# A 64-residue minibinder on a *Vibrio* competence protein

The target was a competence protein from *Vibrio*, possibly one domain of it. Competence proteins take their name from the natural uptake of DNA. The binder was a 64-residue minibinder.

Target: MSEIHITRAVYQDTKETVSIDAVESGLQDNVVCACCGGKLIANKSQKKAWHFSHYFDEACVLAYETQLHLTAKEYFARVGKIPMPLEAGWVSPDVCAELKISAVQTEVYMDGRRSDLVIEVGSEQYWIEIANKHKCDASKVWDCRTHDKNVIEIDVSDCGHLDQFNSLQHCLVRIQ

Starting binder: MVEVELPVEDPLIALRFNRYVRAQPDIEVNSSRPKDGRLFLTVASKDGRLTAEDLERRFREFAQ

## The site

The target offered a mostly nonpolar patch, M84, L86, V95, C96, A97 and L99, with acidic E87 and E98 among it. Further along lay V121, E124 and Y126.

The starting binder used one helix and one strand. On helix 1, P11 rested against E98, L15 covered M84 and L86, and the side chains of N18 and R22 hydrogen-bonded to the backbone of L86. R19 formed a salt bridge with E124 and a hydrogen bond to Y126. On strand 2, S32 lay over L86 and its backbone hydrogen-bonded to E87, R33 paired with E87, and P34 covered L86, C96 and A97.

Both the structures and the effects described here were computed, by scoring predicted interfaces, and not measured. Each variant was compared with the running best, meaning the best design up to that point.

## Strand 2 and helix 1 over L86 and L99

Relative to the running best, S32A was predicted to bind better. S32 sat on strand 2 of the binder, against the target's L86. A32 kept that packing and the backbone hydrogen bond to E87, which does not depend on the side chain. Nearby, P11 gained contact with L99 and S31 a hydrogen bond to E87. A likely reason is that nonpolar alanine suits L86 better than serine's hydroxyl. S32A was carried forward.

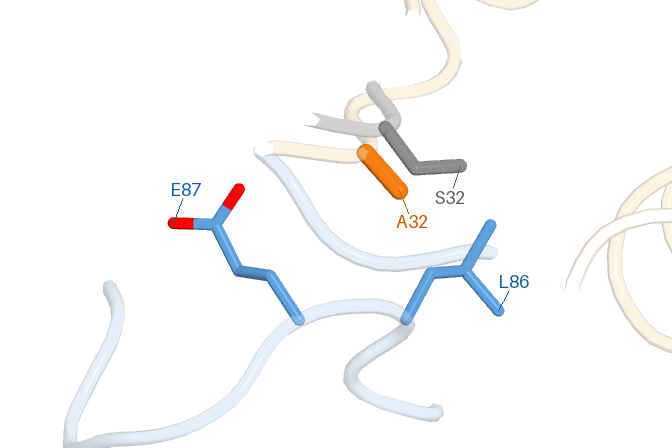
S32A beside target residues L86 and E87, with the old side chain in gray, the new one in orange and the target in blue. Each close-up shows one of several predicted models, with close polar atoms joined by dashes; a bond that most other predictions lack is treated as absent in the text.

So, the L12M variant versus the running best: the variant was predicted to bind tighter. Position 12, on helix 1, packed on the target's L99 both before and after. Both side chains are nonpolar, and the contacts do not explain the gain. L12M joined the running best.

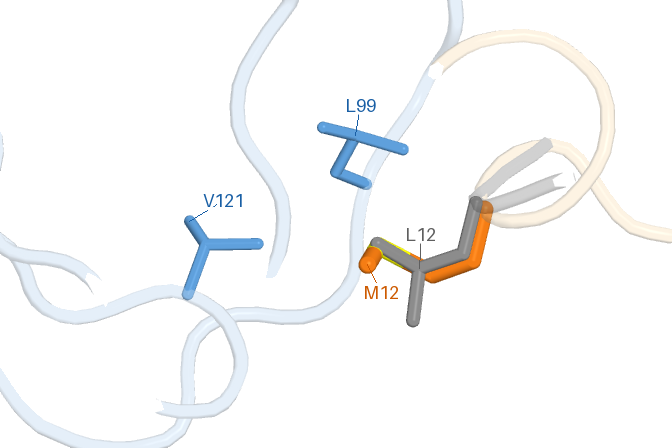
L12M on helix 1, with target residues L99 and V121.

Think of A14Q with R33E as a large predicted downgrade to binding. A14 had only grazed L86 from helix 1, while R33 on strand 2 packed on E87 and V95 and formed a salt bridge with E87. The model found no reliable placement for the variant, so its contacts cannot be read. R33E set a negative charge near the target's negative E87, a plausible source of repulsion, but the pair does not show how much each substitution contributed. Neither was kept.

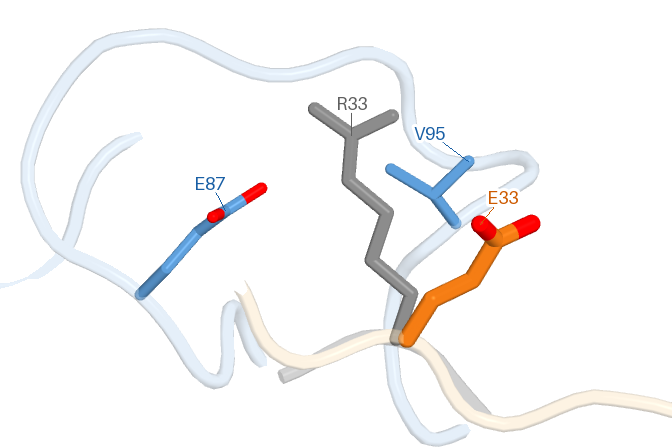
R33E on strand 2, with target residues E87 and V95.

## Strand 3 and the length of strand 2

The L39K variant was predicted to bind the target far less tightly than the running best. L39, on strand 3, made only slight contact with L86. No trustworthy pose emerged with lysine there. Perhaps a charged side chain was poorly suited to a spot beside nonpolar L86. The running best stayed unchanged.

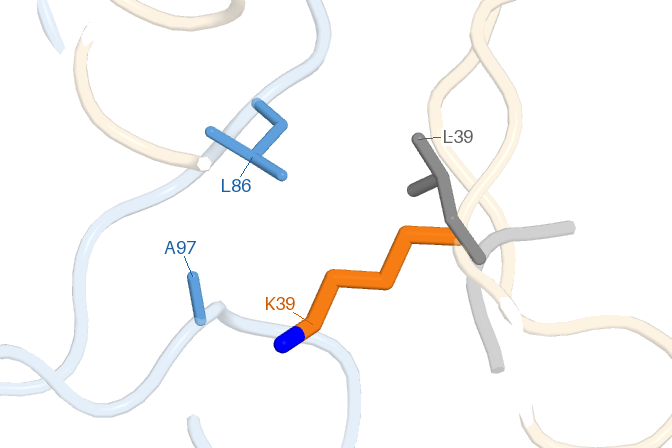
L39K on strand 3, with target residues L86 and A97.

By the model's reckoning, the N30L variant was about as good a binder as the running best. N30, on strand 2, had no lasting contact with the target, and neither did L30. That probably explains why even a change from polar to nonpolar mattered so little. The substitution was not carried forward.

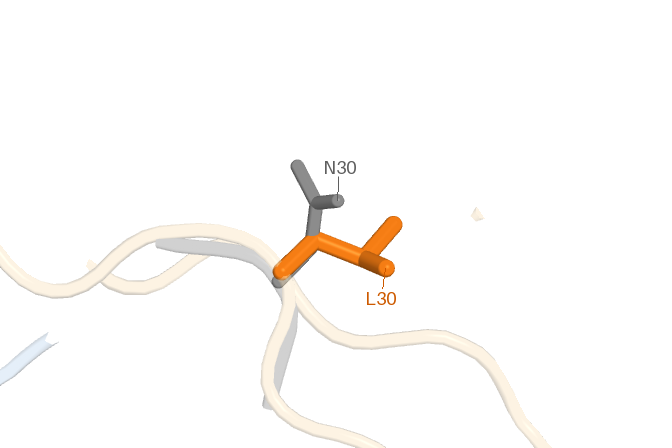
N30L on strand 2, where no target residue is close enough to be drawn.

Relative to the running best, P34T was predicted to bind far worse. P34 had covered L86, C96 and A97 from strand 2. With threonine, the prediction gave no dependable arrangement of the two chains. Threonine is more polar than proline, which may have suited this nonpolar patch badly. P34 stayed.

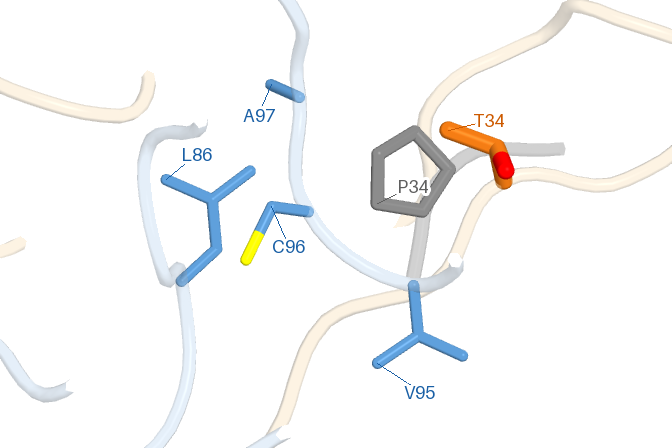
P34T on strand 2, with target residues L86, V95, C96 and A97.

## The middle of helix 1

So, the L15D variant versus the running best: the variant was predicted to bind far more weakly. L15 packed on the target's L86 from helix 1. The aspartate version had no pose worth trusting. The likely problem was a negative charge placed where the target presents nonpolar side chains. L15 was retained.

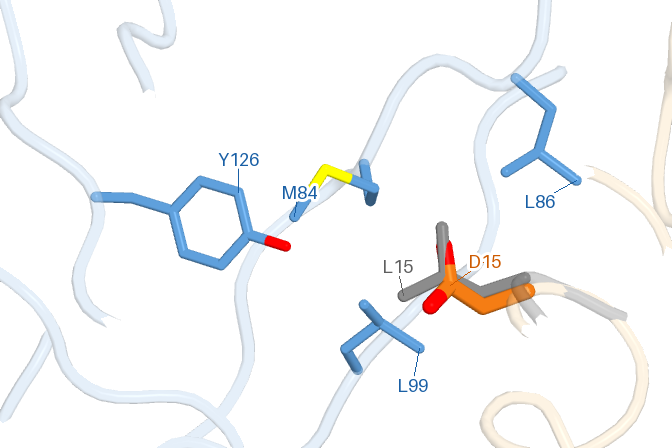
L15D laid onto the earlier design's pose, with target residues M84, L86, L99 and Y126.

Think of A14L as another large predicted downgrade to binding. Here the new side chain did pack on L86, which A14 had scarcely reached. Its neighbors paid for it: P11 lost E98, M12 lost L99, and L15 exchanged L86 for M84. Leucine's extra bulk probably crowded the helix out of its earlier fit. A14 stayed in place.

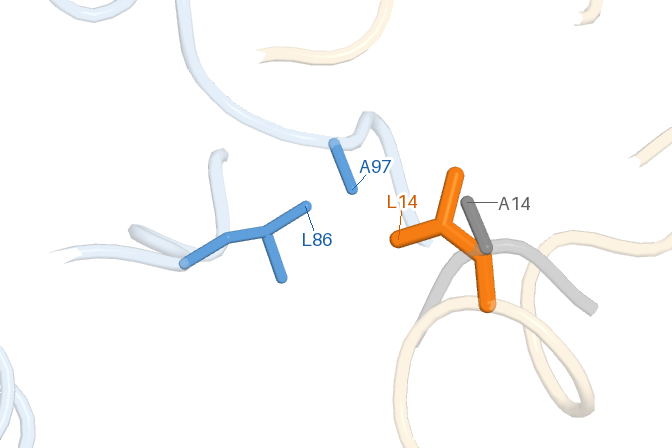
A14L on helix 1, with target residues L86 and A97.

## Strand 2 along E87 and V95, and L15 opposite

The R33W variant was predicted to bind the target less tightly than the running best. W33 held no steady contact with the target, so the salt bridge to E87 and the packing on E87 and V95 were gone. M12 gained V121 and L15 gained M84, apparently without making up the difference. Tryptophan has no positive charge to offer E87, a likely cause of the loss. R33 was kept.

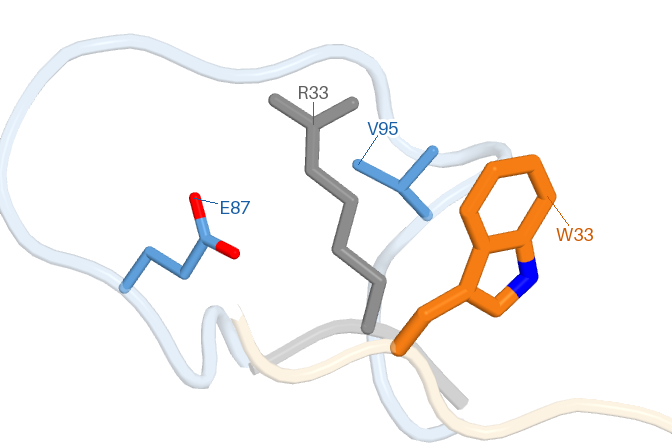
R33W on strand 2, with target residues E87 and V95.

By the model's reckoning, the variant with R33K and P34Y was a stronger binder than the running best. K33 preserved everything R33 had done: the salt bridge with E87 and the packing on E87 and V95. Y34 gave up L86, held C96 and A97, and formed a backbone-to-backbone hydrogen bond with V95. P11 also gained A97, and L15 gained M84. The large aromatic ring may suit the C96 and A97 surface, but the two substitutions came together and neither can claim the gain. Both were carried forward.

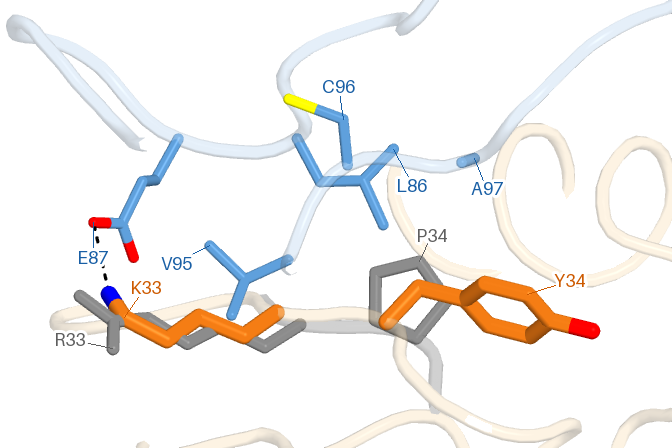
R33K and P34Y on strand 2, with target residues L86, E87, V95, C96 and A97.

Relative to the running best, L15V was predicted to bind about the same. L15 packed on M84 and L86; V15 packed on L86 and L99, and K33 lost its packing on E87. One nonpolar side chain had replaced another, which may be why the effect was small. L15 remained.

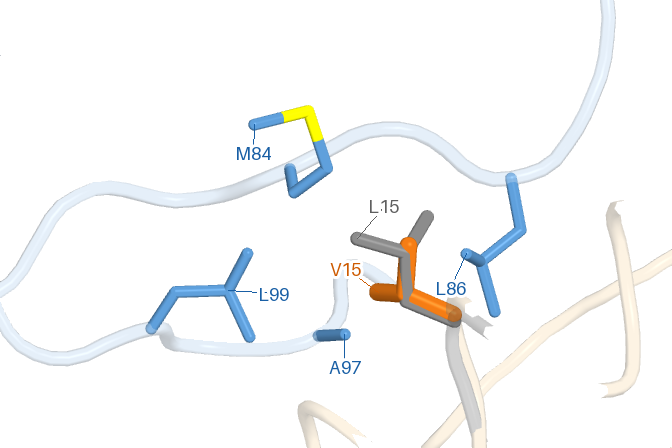
L15V on helix 1, with target residues M84, L86, A97 and L99.

So, the S31R variant versus the running best: the two were predicted to bind about equally well. S31, on strand 2, hydrogen-bonded to E87, whereas R31 formed a salt bridge with it. K33 meanwhile lost its packing on E87. With K33 already supplying a positive charge there, a second one may have added little. S31 was retained.

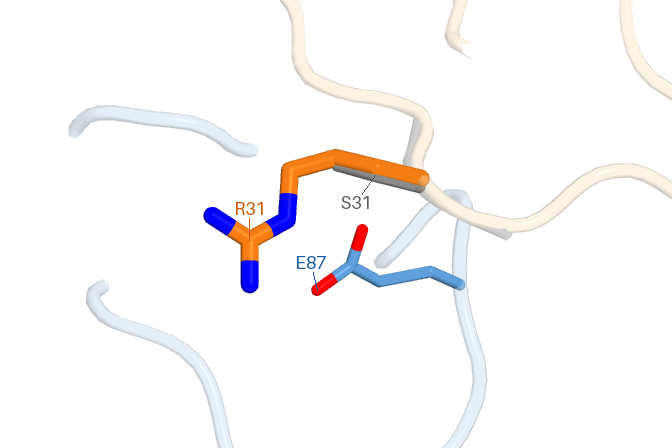
S31R on strand 2, with target residue E87.

Think of Y34F as a roughly neutral substitution for predicted binding. F34 kept the packing on C96 and A97 and the backbone hydrogen bond with V95. Only the hydroxyl had gone, and it had made no apparent contact of its own, so the aromatic ring was probably the part that counted. Y34 stayed in the running best.

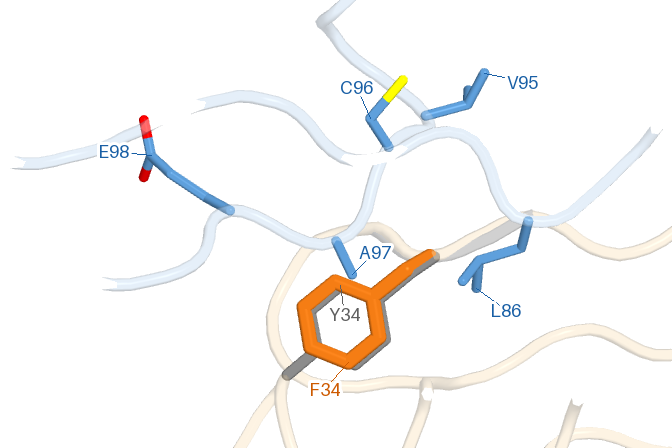
Y34F on strand 2, with target residues L86, V95, C96, A97 and E98.

## Helix 1 from E124 back to L86

The R19L variant was predicted to bind the target far less tightly than the running best. R19 had formed a salt bridge with E124 and a hydrogen bond to Y126. Leucine can make neither through its side chain, and the model could not place the variant with confidence. The missing positive charge opposite E124 is the likeliest reason. R19 was kept.

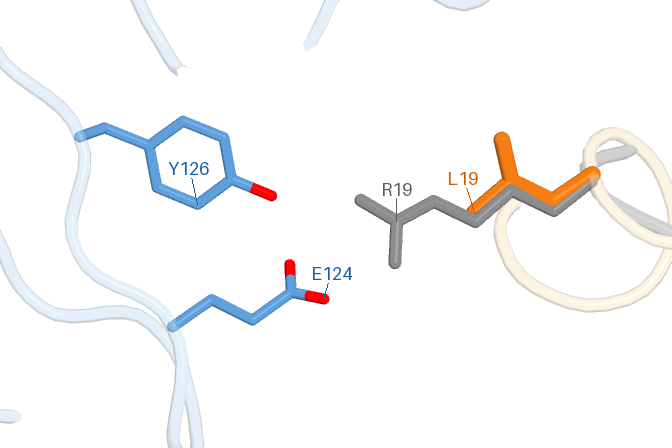
R19L laid onto the earlier design's pose, with target residues E124 and Y126.

By the model's reckoning, the L15F variant was about as good a binder as the running best. F15 still packed on M84 and L86 and reached L99 as well. The added contact brought no clear benefit; as with valine, one nonpolar side chain seemed to serve about as well as another. L15 stayed.

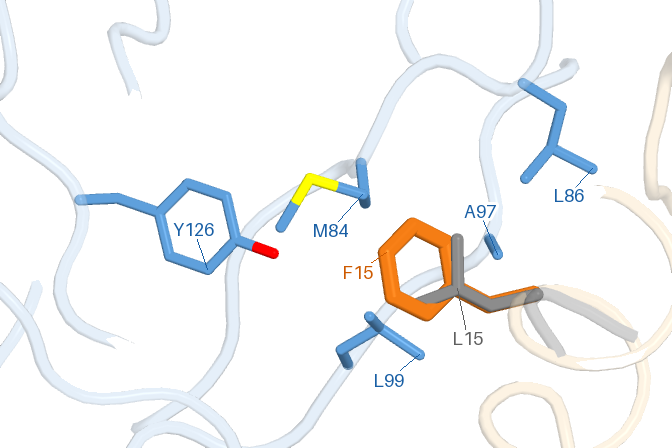
L15F on helix 1, with target residues M84, L86, A97, L99 and Y126.

Relative to the running best, R22I was predicted to bind about the same. The side chain of R22 hydrogen-bonded to the backbone of L86, while I22 only brushed against L86. That hydrogen bond probably contributed little overall. The substitution was not adopted.

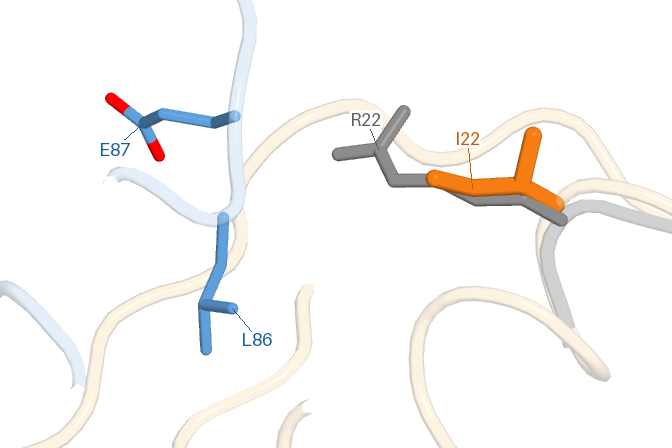
R22I on helix 1, with target residues L86 and E87.

So, the variant with M12Q and R19M versus the running best: it was predicted to bind far more weakly. M12 had packed on L99, and R19 had bonded to E124 and Y126. No credible pose came back. Losing the positive charge at position 19 probably hurt, as it seemed to with R19L, but the share due to M12Q is unknown. Both original residues stayed.

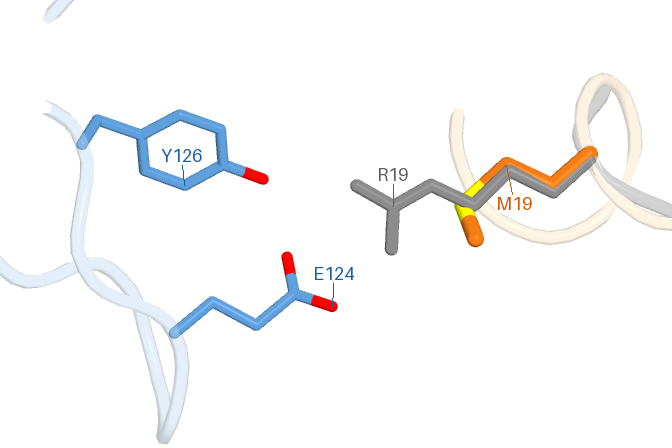
R19M laid onto the earlier design's pose, with target residues E124 and Y126.

Think of P11I with N18R as a large predicted downgrade to binding. The binder shifted on the target. I11 packed on L86 and L99, dropping A97 and E98. R18 hydrogen-bonded to the backbone of L86, I175 and Q176 and packed on I175. R16 gained a salt bridge with E124, R19 lost Y126 for N150, M12 swapped L99 for V121, and R22 lost its bond to L86. Arginine's greater size may have helped force the shift, though the two substitutions cannot be separated. Neither was carried forward.

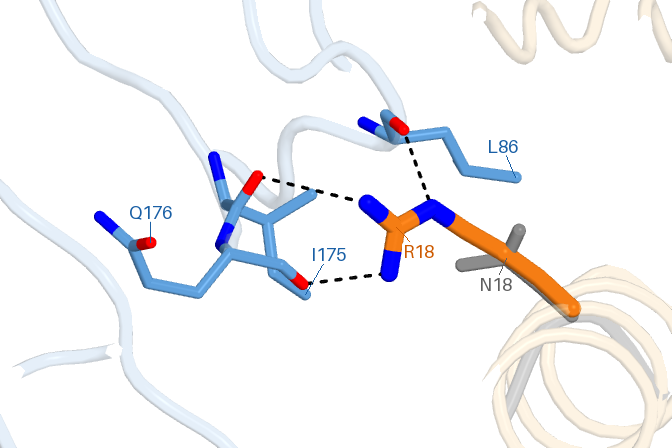
N18R with the old binder laid onto the new pose, and target residues L86, I175 and Q176.

## The complete interface

The overall best design carried S32A, L12M, R33K and P34Y, and was predicted to bind far better than the start.

Final binder: MVEVELPVEDPMIALRFNRYVRAQPDIEVNSAKYKDGRLFLTVASKDGRLTAEDLERRFREFAQ

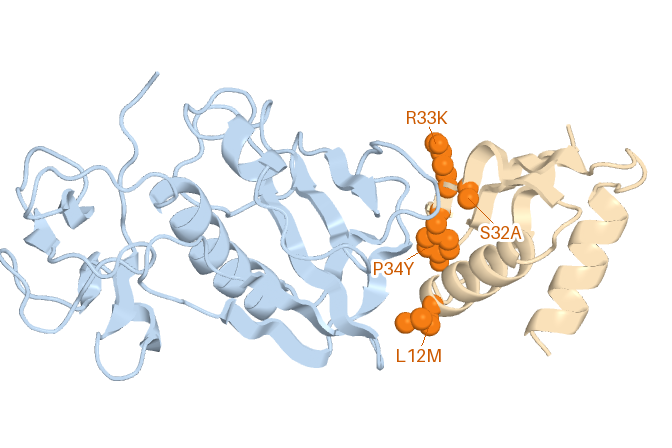
The whole final complex, with the target in pale blue, the binder in pale orange and the side chains that differ from the start as orange spheres.

## What this target wants from a binder

The predictions favor positive charge opposite the target's acidic residues. R19 faces E124, and replacing it with leucine alone was costly in the model. Position 33 faces E87: arginine and lysine both paired with it, and tryptophan was predicted to do worse.

Over the nonpolar patch, they favor nonpolar side chains. Position 15 accepted leucine, valine or phenylalanine, but not aspartate. Position 12 did well with methionine against L99; glutamine was tried only alongside R19M, so its own cost is unknown. Position 32 favored small alanine over serine, and position 39 favored leucine over lysine. At position 34, tyrosine and phenylalanine served about equally well over C96 and A97, while threonine fared badly in place of the earlier proline.

Size matters too. Position 14 is best left as small alanine, since leucine gained a contact there and still disturbed its neighbors. Positions 22, 30 and 31 tolerated the single changes tried. P11 and N18 are safer left alone, though which of their substitutions did the harm remains open.

Above all, the predictions advise against placing charge over the nonpolar patch, removing the positive partners of E87 and E124, or judging a substitution by its new contacts alone.